# A minibinder for the N-acetyltransferase domain of citrate lyase ligase

The target was the N-acetyltransferase domain of [citrate [pro-3S]-lyase] ligase from Haemophilus influenzae.

Target sequence: MQFERISTEQKKLSLIQTFLHQNALKLDEQIEYFVVGYNDNEQIVVCGGLAGNIIKCVAIDESLRGSGVALQLITELVDLAYTLKRPHLFIYTKPEYATLFKSCGFYIISDANPYVVLLENSATRLQKQCS

Starting minibinder sequence: NILNMLKFFMLQKHPEDMEYVAKKVRKRIKEAIKKGESKSRLRAVRDRIDEVIKNLEKKKKSGKLSPKAADKLIKTFKEMKKMVEKNL

All structures and binding outcomes were predicted by computation, and none was measured.

## Variant 1: Met5Arg

Met5 lay in the first helix of the starting binder, the initial template, which could not be placed reliably on the target and so had no assignable contacts. With Met5Arg, binding would probably be compromised, according to the prediction. The variant also lacked a dependable pose, so no contact explained the cost of trading a nonpolar side chain for a cation. The mutation was dropped.

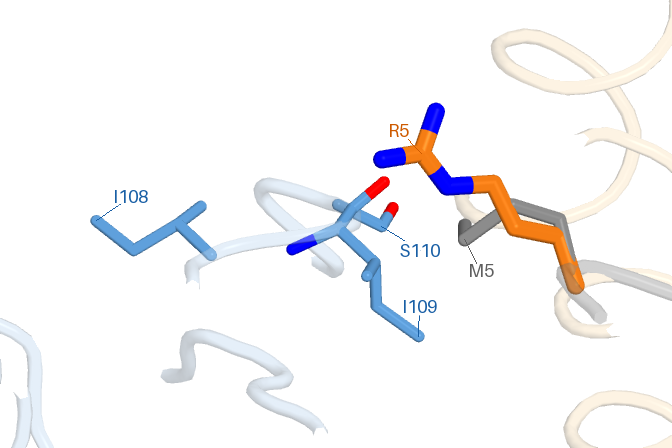
Met5Arg, with the old binder laid onto the new pose, the old side chain in gray, the new in orange, and target Ile108, Ile109 and Ser110 in blue. Dashes in these pictures mark polar contacts in a single prediction; only those that persist from model to model count as bonds in the text.

## Variant 2: Asn1Glu and Gln12Met

Two binder loop amides without known partners were replaced together, Asn1 by glutamate and Gln12 by methionine. Against the template, the pair was predicted to make a poorer binder and was discarded. Placement remained uncertain, and the loss could not be assigned to either mutation alone.

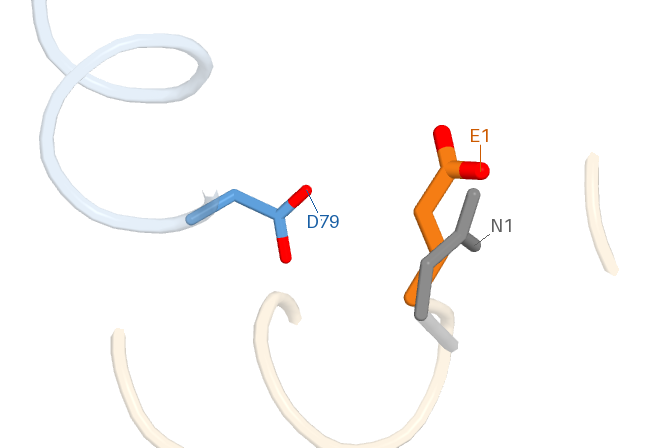
Asn1Glu with target Asp79, the old binder superimposed on the new pose.

## Variant 3: Lys54Ser

Lys54Ser removed a positive charge from the binder's third helix, where no target contact had been established. The model suggested that it likely had little effect on binding. No credible binding mode emerged with serine, and the template kept its lysine.

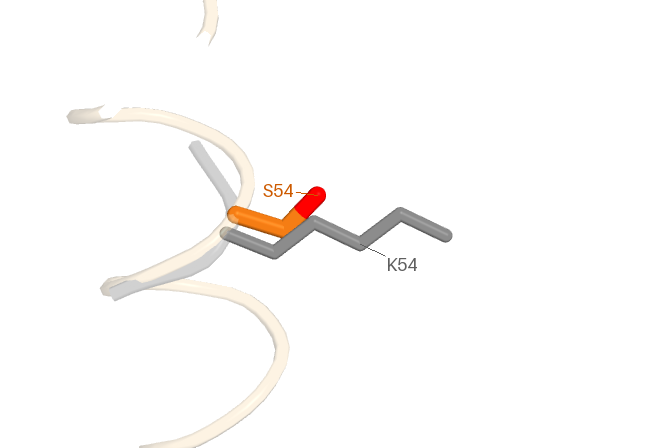
Lys54Ser, with no target residue near enough to be drawn.

## Variant 4: Gln12Trp

Gln12Trp put a bulky indole in the binder loop, replacing an amide whose partners were undefined. The computed verdict on binding was unfavorable, and glutamine stayed. Tryptophan can bury much surface when a suitable pocket is available, but the complex was too uncertain to show what it met here.

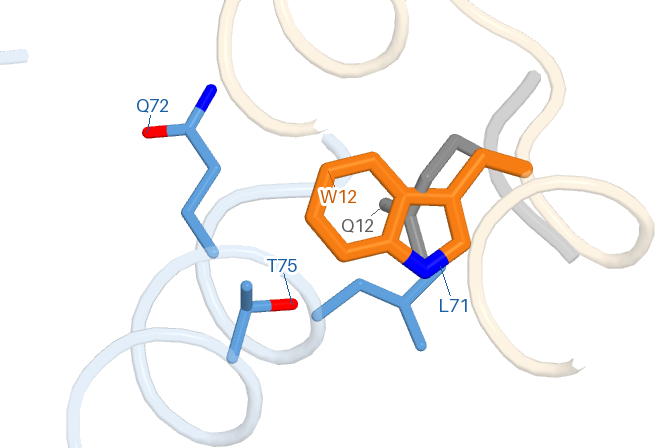
Gln12Trp with target Leu71, Gln72 and Thr75, the old binder overlaid on the new pose.

## Variant 5: Phe8Asp

Phe8Asp exchanged an aromatic ring in the binder's first helix, with no assigned contacts, for a short carboxylate. The variant was expected to bind the target worse and was set aside. It had no reliable pose to explain the loss, although aspartate is generally costly to bury and poorly suited to the middle of a helix.

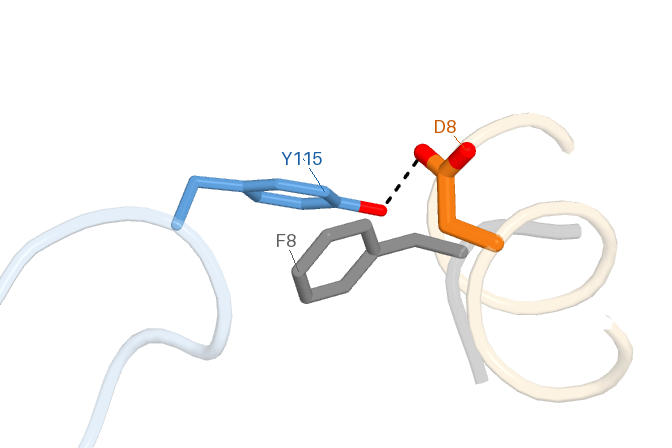
Phe8Asp with target Tyr115, the old binder laid onto the new pose.

## Variant 6: Tyr20Met

Tyr20, in the binder's second helix and without a defined partner, gave way to a flexible thioether. Tyr20Met counted as a loss for predicted binding, so tyrosine was retained. Both the ring and its hydroxyl had been removed, and the unresolved interface could not show which mattered.

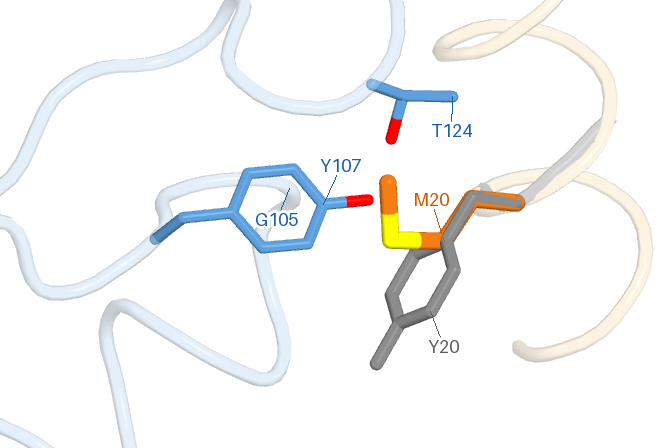
Tyr20Met with target Gly105, Tyr107 and Thr124, the old binder superimposed on the new pose.

## Variant 7: Gln12His

Gln12His replaced the binder's loop amide, whose contacts were unknown, with an imidazole. With this mutation, modelled binding would probably be about the same, and the template stood. The pose stayed uncertain. Histidine may have been tolerated better than tryptophan because it is closer to glutamine in size and polarity.

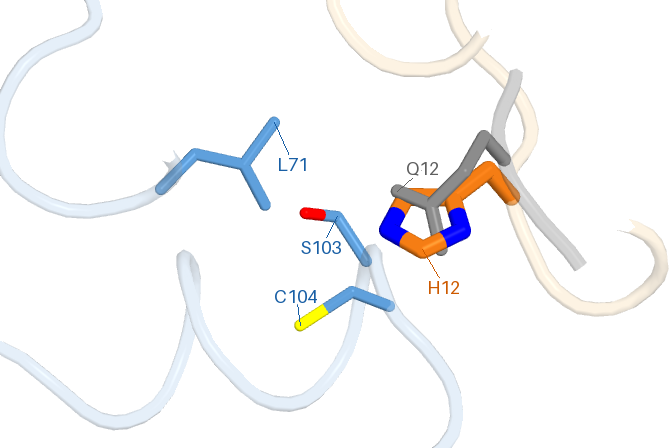
Gln12His with target Leu71, Ser103 and Cys104.

## Variant 8: Lys58Asn

Lys58Asn substituted a neutral amide for a lysine of the binder's third helix that had no established partner. Relative to the template, binding was predicted to be essentially unchanged, and the mutation was not adopted. No trustworthy contacts appeared. As at position 54, the charge seemed to matter little.

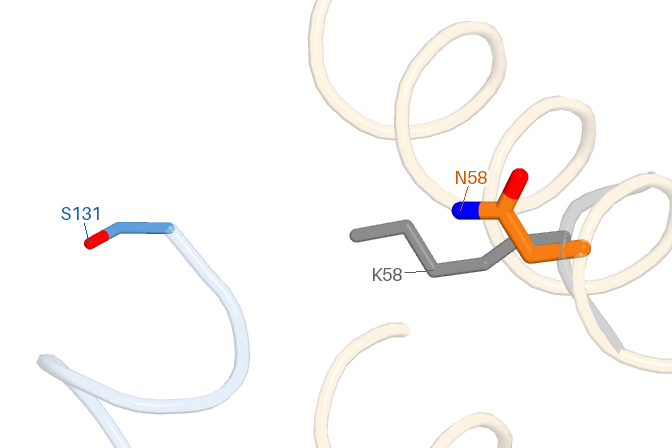
Lys58Asn with target Ser131.

## Variant 9: Val21His

Val21His introduced a larger, polar ring into the binder's second helix, at a site with no assignable target contact. By the model's account, it likely diminished binding, and valine was kept. The site may have preferred a compact nonpolar group, but no dependable pose supported that reading.

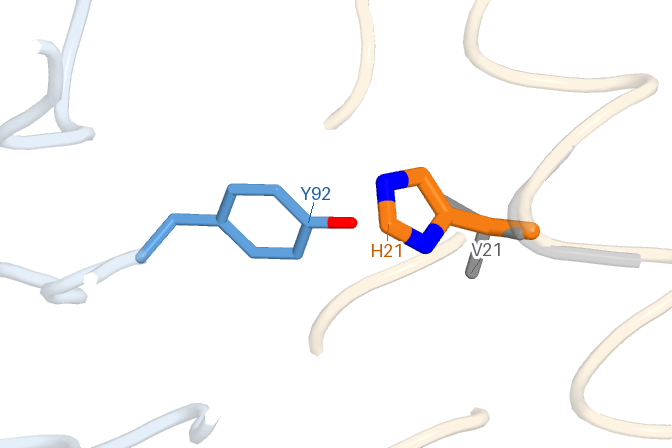
Val21His with target Tyr92, the old binder overlaid on the new pose.

## Variant 10: Phe8Met

Phe8Met kept binder position 8 hydrophobic while removing the ring, whose partners were undefined. The predicted effect on binding was unfavorable, and the mutation was rejected. Contacts again could not be assigned, but the losses with both aspartate and methionine suggested that the ring's size or shape mattered.

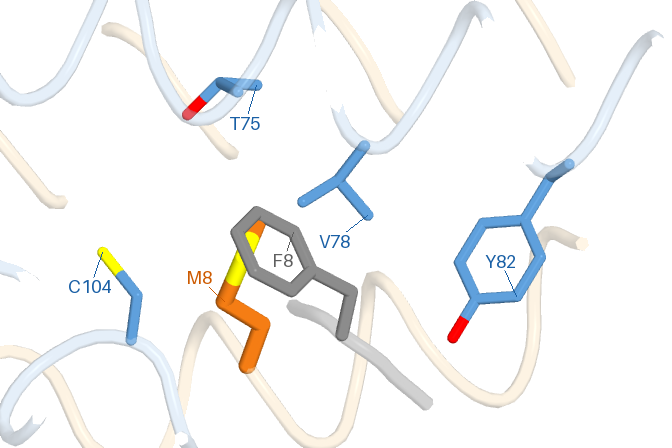
Phe8Met with target Thr75, Val78, Tyr82 and Cys104.

## Variant 11: Leu11Asn and Gln12Trp

Leu11Asn made a site in the binder's first helix polar, while Gln12Trp enlarged its loop neighbor. Neither original residue had known contacts. This variant was computed to bind worse and was not carried forward. Its placement was unreliable, and because tryptophan had already been detrimental alone, the effect of asparagine remained unclear.

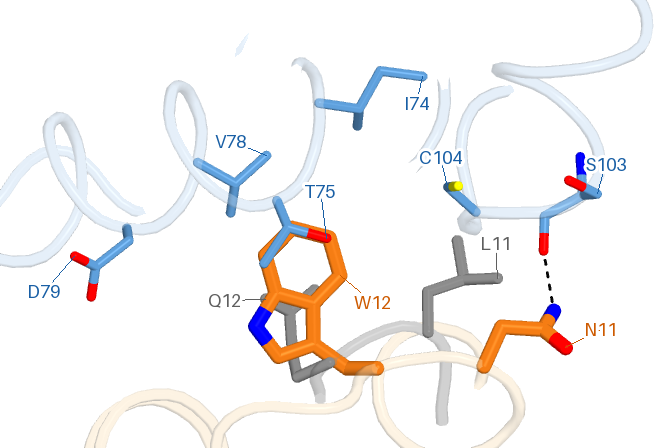
Leu11Asn and Gln12Trp with target Ile74, Thr75, Val78, Asp79, Ser103 and Cys104, the old binder laid onto the new pose.

## Variant 12: Met5Phe and Leu11Val

Met5Phe added a ring to the binder's first helix, while Leu11Val shortened a nonpolar side chain farther along it. Neither original residue had known contacts. The pair counted as a gain for predicted binding and became the template.

The binder now took up a well-defined position. Its Phe5 rested against Thr75, Val78, Asp79 and Tyr82 on a target helix, and its Val11 met target Cys104 and Gly105. Both plausibly supplied nonpolar packing, but this variant alone could not divide the credit.

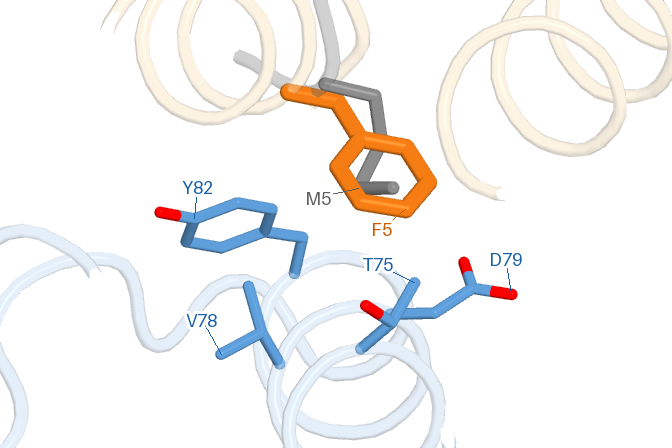
Met5Phe with target Thr75, Val78, Asp79 and Tyr82.

## Variant 13: Lys7Arg

Lys7, in the binder's first helix, made no persistent contact with the target. With Lys7Arg, predicted binding would probably be little altered. The arginine preserved the charge and only grazed target Cys130, apparently too slight an encounter to help. The template was left as it was.

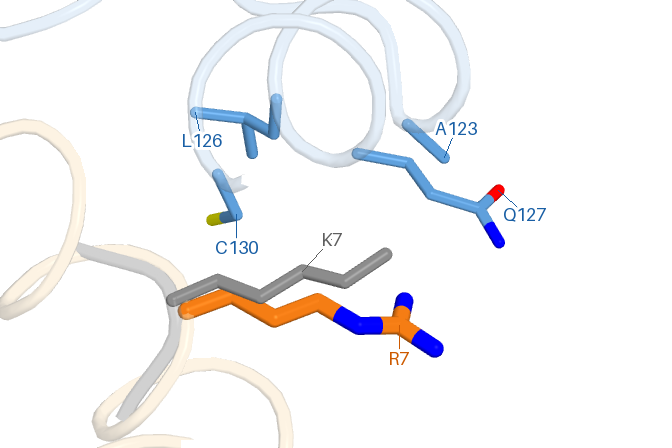
Lys7Arg with target Ala123, Leu126, Gln127 and Cys130.

## Variant 14: Phe5Met

Phe5Met restored the binder's original residue where the ring had lain against target Thr75, Val78, Asp79 and Tyr82. Against the template, it was predicted to make a better binder, and the variant became the new template.

Methionine touched only Asp79 and Tyr82 of the target, so broader contact had not meant a better fit. Its flexible chain may have settled there more easily than the rigid ring, without bringing the charge of the arginine tried earlier. The design now differed from the start only by Leu11Val, which identified that mutation as the useful half of the earlier pair. The shorter valine perhaps allowed a closer approach to the target backbone around Gly105.

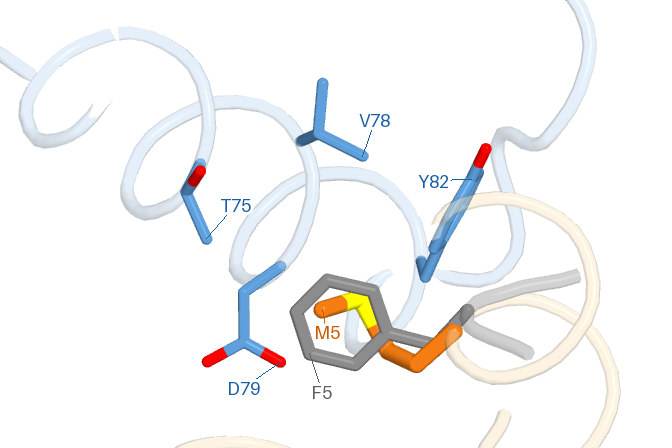
Phe5Met with target Thr75, Val78, Asp79 and Tyr82.

## Variant 15: Phe8Met

Phe8Met was next made in the current template, where the binder's ring pressed against target Thr75 and Val78. The model indicated that it likely diminished binding greatly, and phenylalanine was retained.

With methionine, the binder could no longer be placed with confidence. In keeping with both earlier losses at this position, the broad ring appeared to be an anchor, probably covering the methyl groups of the threonine and valine in a way that a slender chain could not.

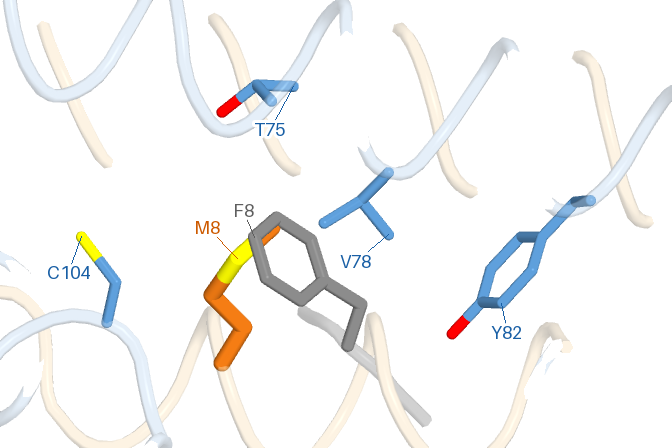
Phe8Met with target Thr75, Val78, Tyr82 and Cys104.

## Variant 16: Asn4Phe

Asn4Phe placed an aromatic ring early in the binder's first helix, where the amide had leaned on target Tyr82. The computed verdict was unfavorable, and asparagine stayed.

Phenylalanine kept the Tyr82 contact and also reached target Pro87, so the contacts alone did not explain the loss. Its bulk may have disturbed the seating of the helix.

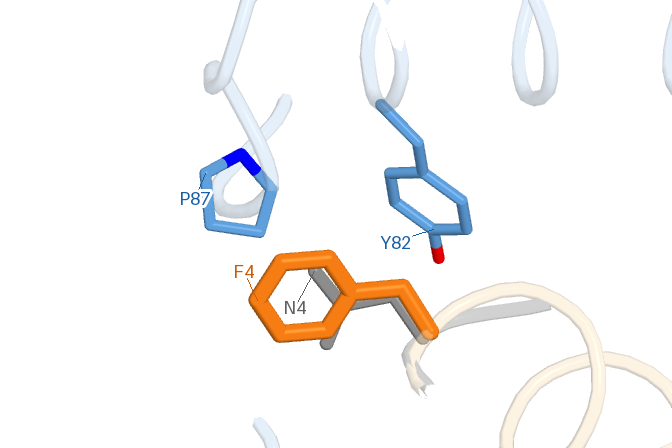
Asn4Phe with target Tyr82 and Pro87.

## Variant 17: Asp17Asn

Asp17, in the binder's second helix, lay against target Leu71. Asp17Asn removed its charge while nearly preserving its shape. This variant was expected to bind the target far better and became the template.

Asn17 kept the Leu71 contact and formed a hydrogen bond to target Thr75. Elsewhere, binder Phe8 gained contact with target Cys104, and binder Lys13 settled against target Ser103, with a hydrogen bond between their backbones. A neutral amide was probably easier to bury beside leucine than a carboxylate, and could donate hydrogen bonds as well as accept them. Removing the charge may also have eased the approach to a target helix bearing Glu76 and Asp79.

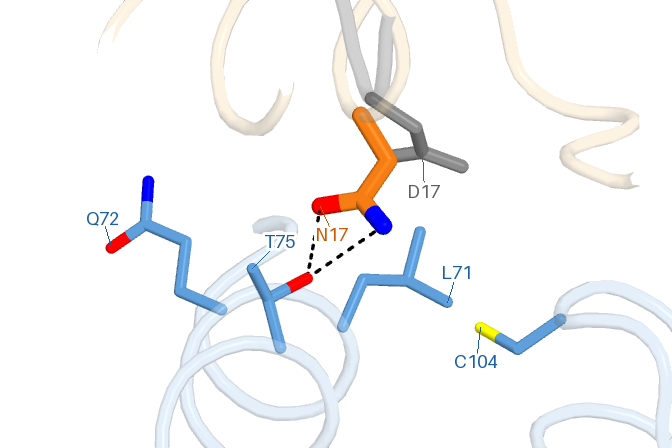
Asp17Asn with target Leu71, Gln72, Thr75 and Cys104.

## The resulting design

The best design was variant 17, which differed from the start by Leu11Val and Asp17Asn. Its predicted binding was far better than that of the starting binder, and its interface was modelled with confidence.

Final sequence: NILNMLKFFMVQKHPENMEYVAKKVRKRIKEAIKKGESKSRLRAVRDRIDEVIKNLEKKKKSGKLSPKAADKLIKTFKEMKKMVEKNL

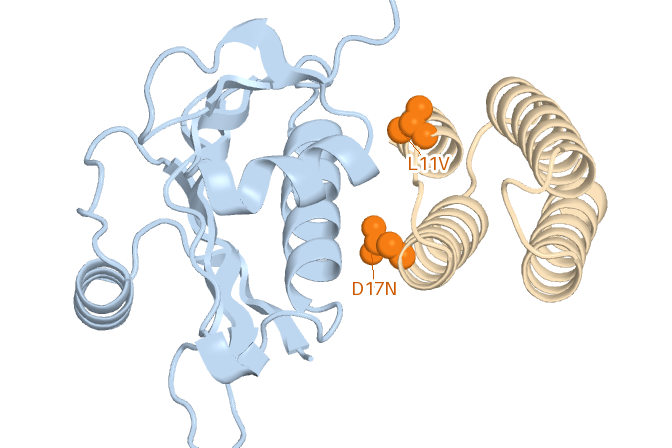
The whole final complex, with the target in pale blue, the binder in pale orange and the side chains that differ from the start as orange spheres.

## What the target wanted from a binder

The predictions favored two binder helices covering the target's helical face from Leu71 to Tyr82 and the adjoining segment from Ser103 to Gly105. On the first binder helix, they preferred aromatic Phe8 against target Thr75, Val78 and Cys104, compact Val11 at Gly105, flexible Met5 against Asp79 and Tyr82, and small, polar Asn4 beside Tyr82. In the following binder loop, Gln12 touched target Cys104, Lys13 bonded through its backbone to Ser103, and His14 met Leu71.

On the second binder helix, the predictions favored a neutral amide at position 17 and a small nonpolar residue at 21, both meeting target Thr75. Binder Tyr20 lay across target Gln72, Thr75 and Glu76 and hydrogen-bonded to the last. Binder Lys24 formed salt bridges with target Glu76 and Asp79, and binder Arg28 paired with Asp79 despite the like charge of target Arg5 nearby. Neither cation was varied, so their value was inferred from contacts alone.

The clearest things to avoid, in predicted terms, were loss of the ring at binder position 8 and a negative charge at 17, followed by phenylalanine at 4 or 5. Arginine at 5, tryptophan at 12, methionine at 20 and histidine at 21 were also disfavored, although they were tried only in a binder with no settled pose.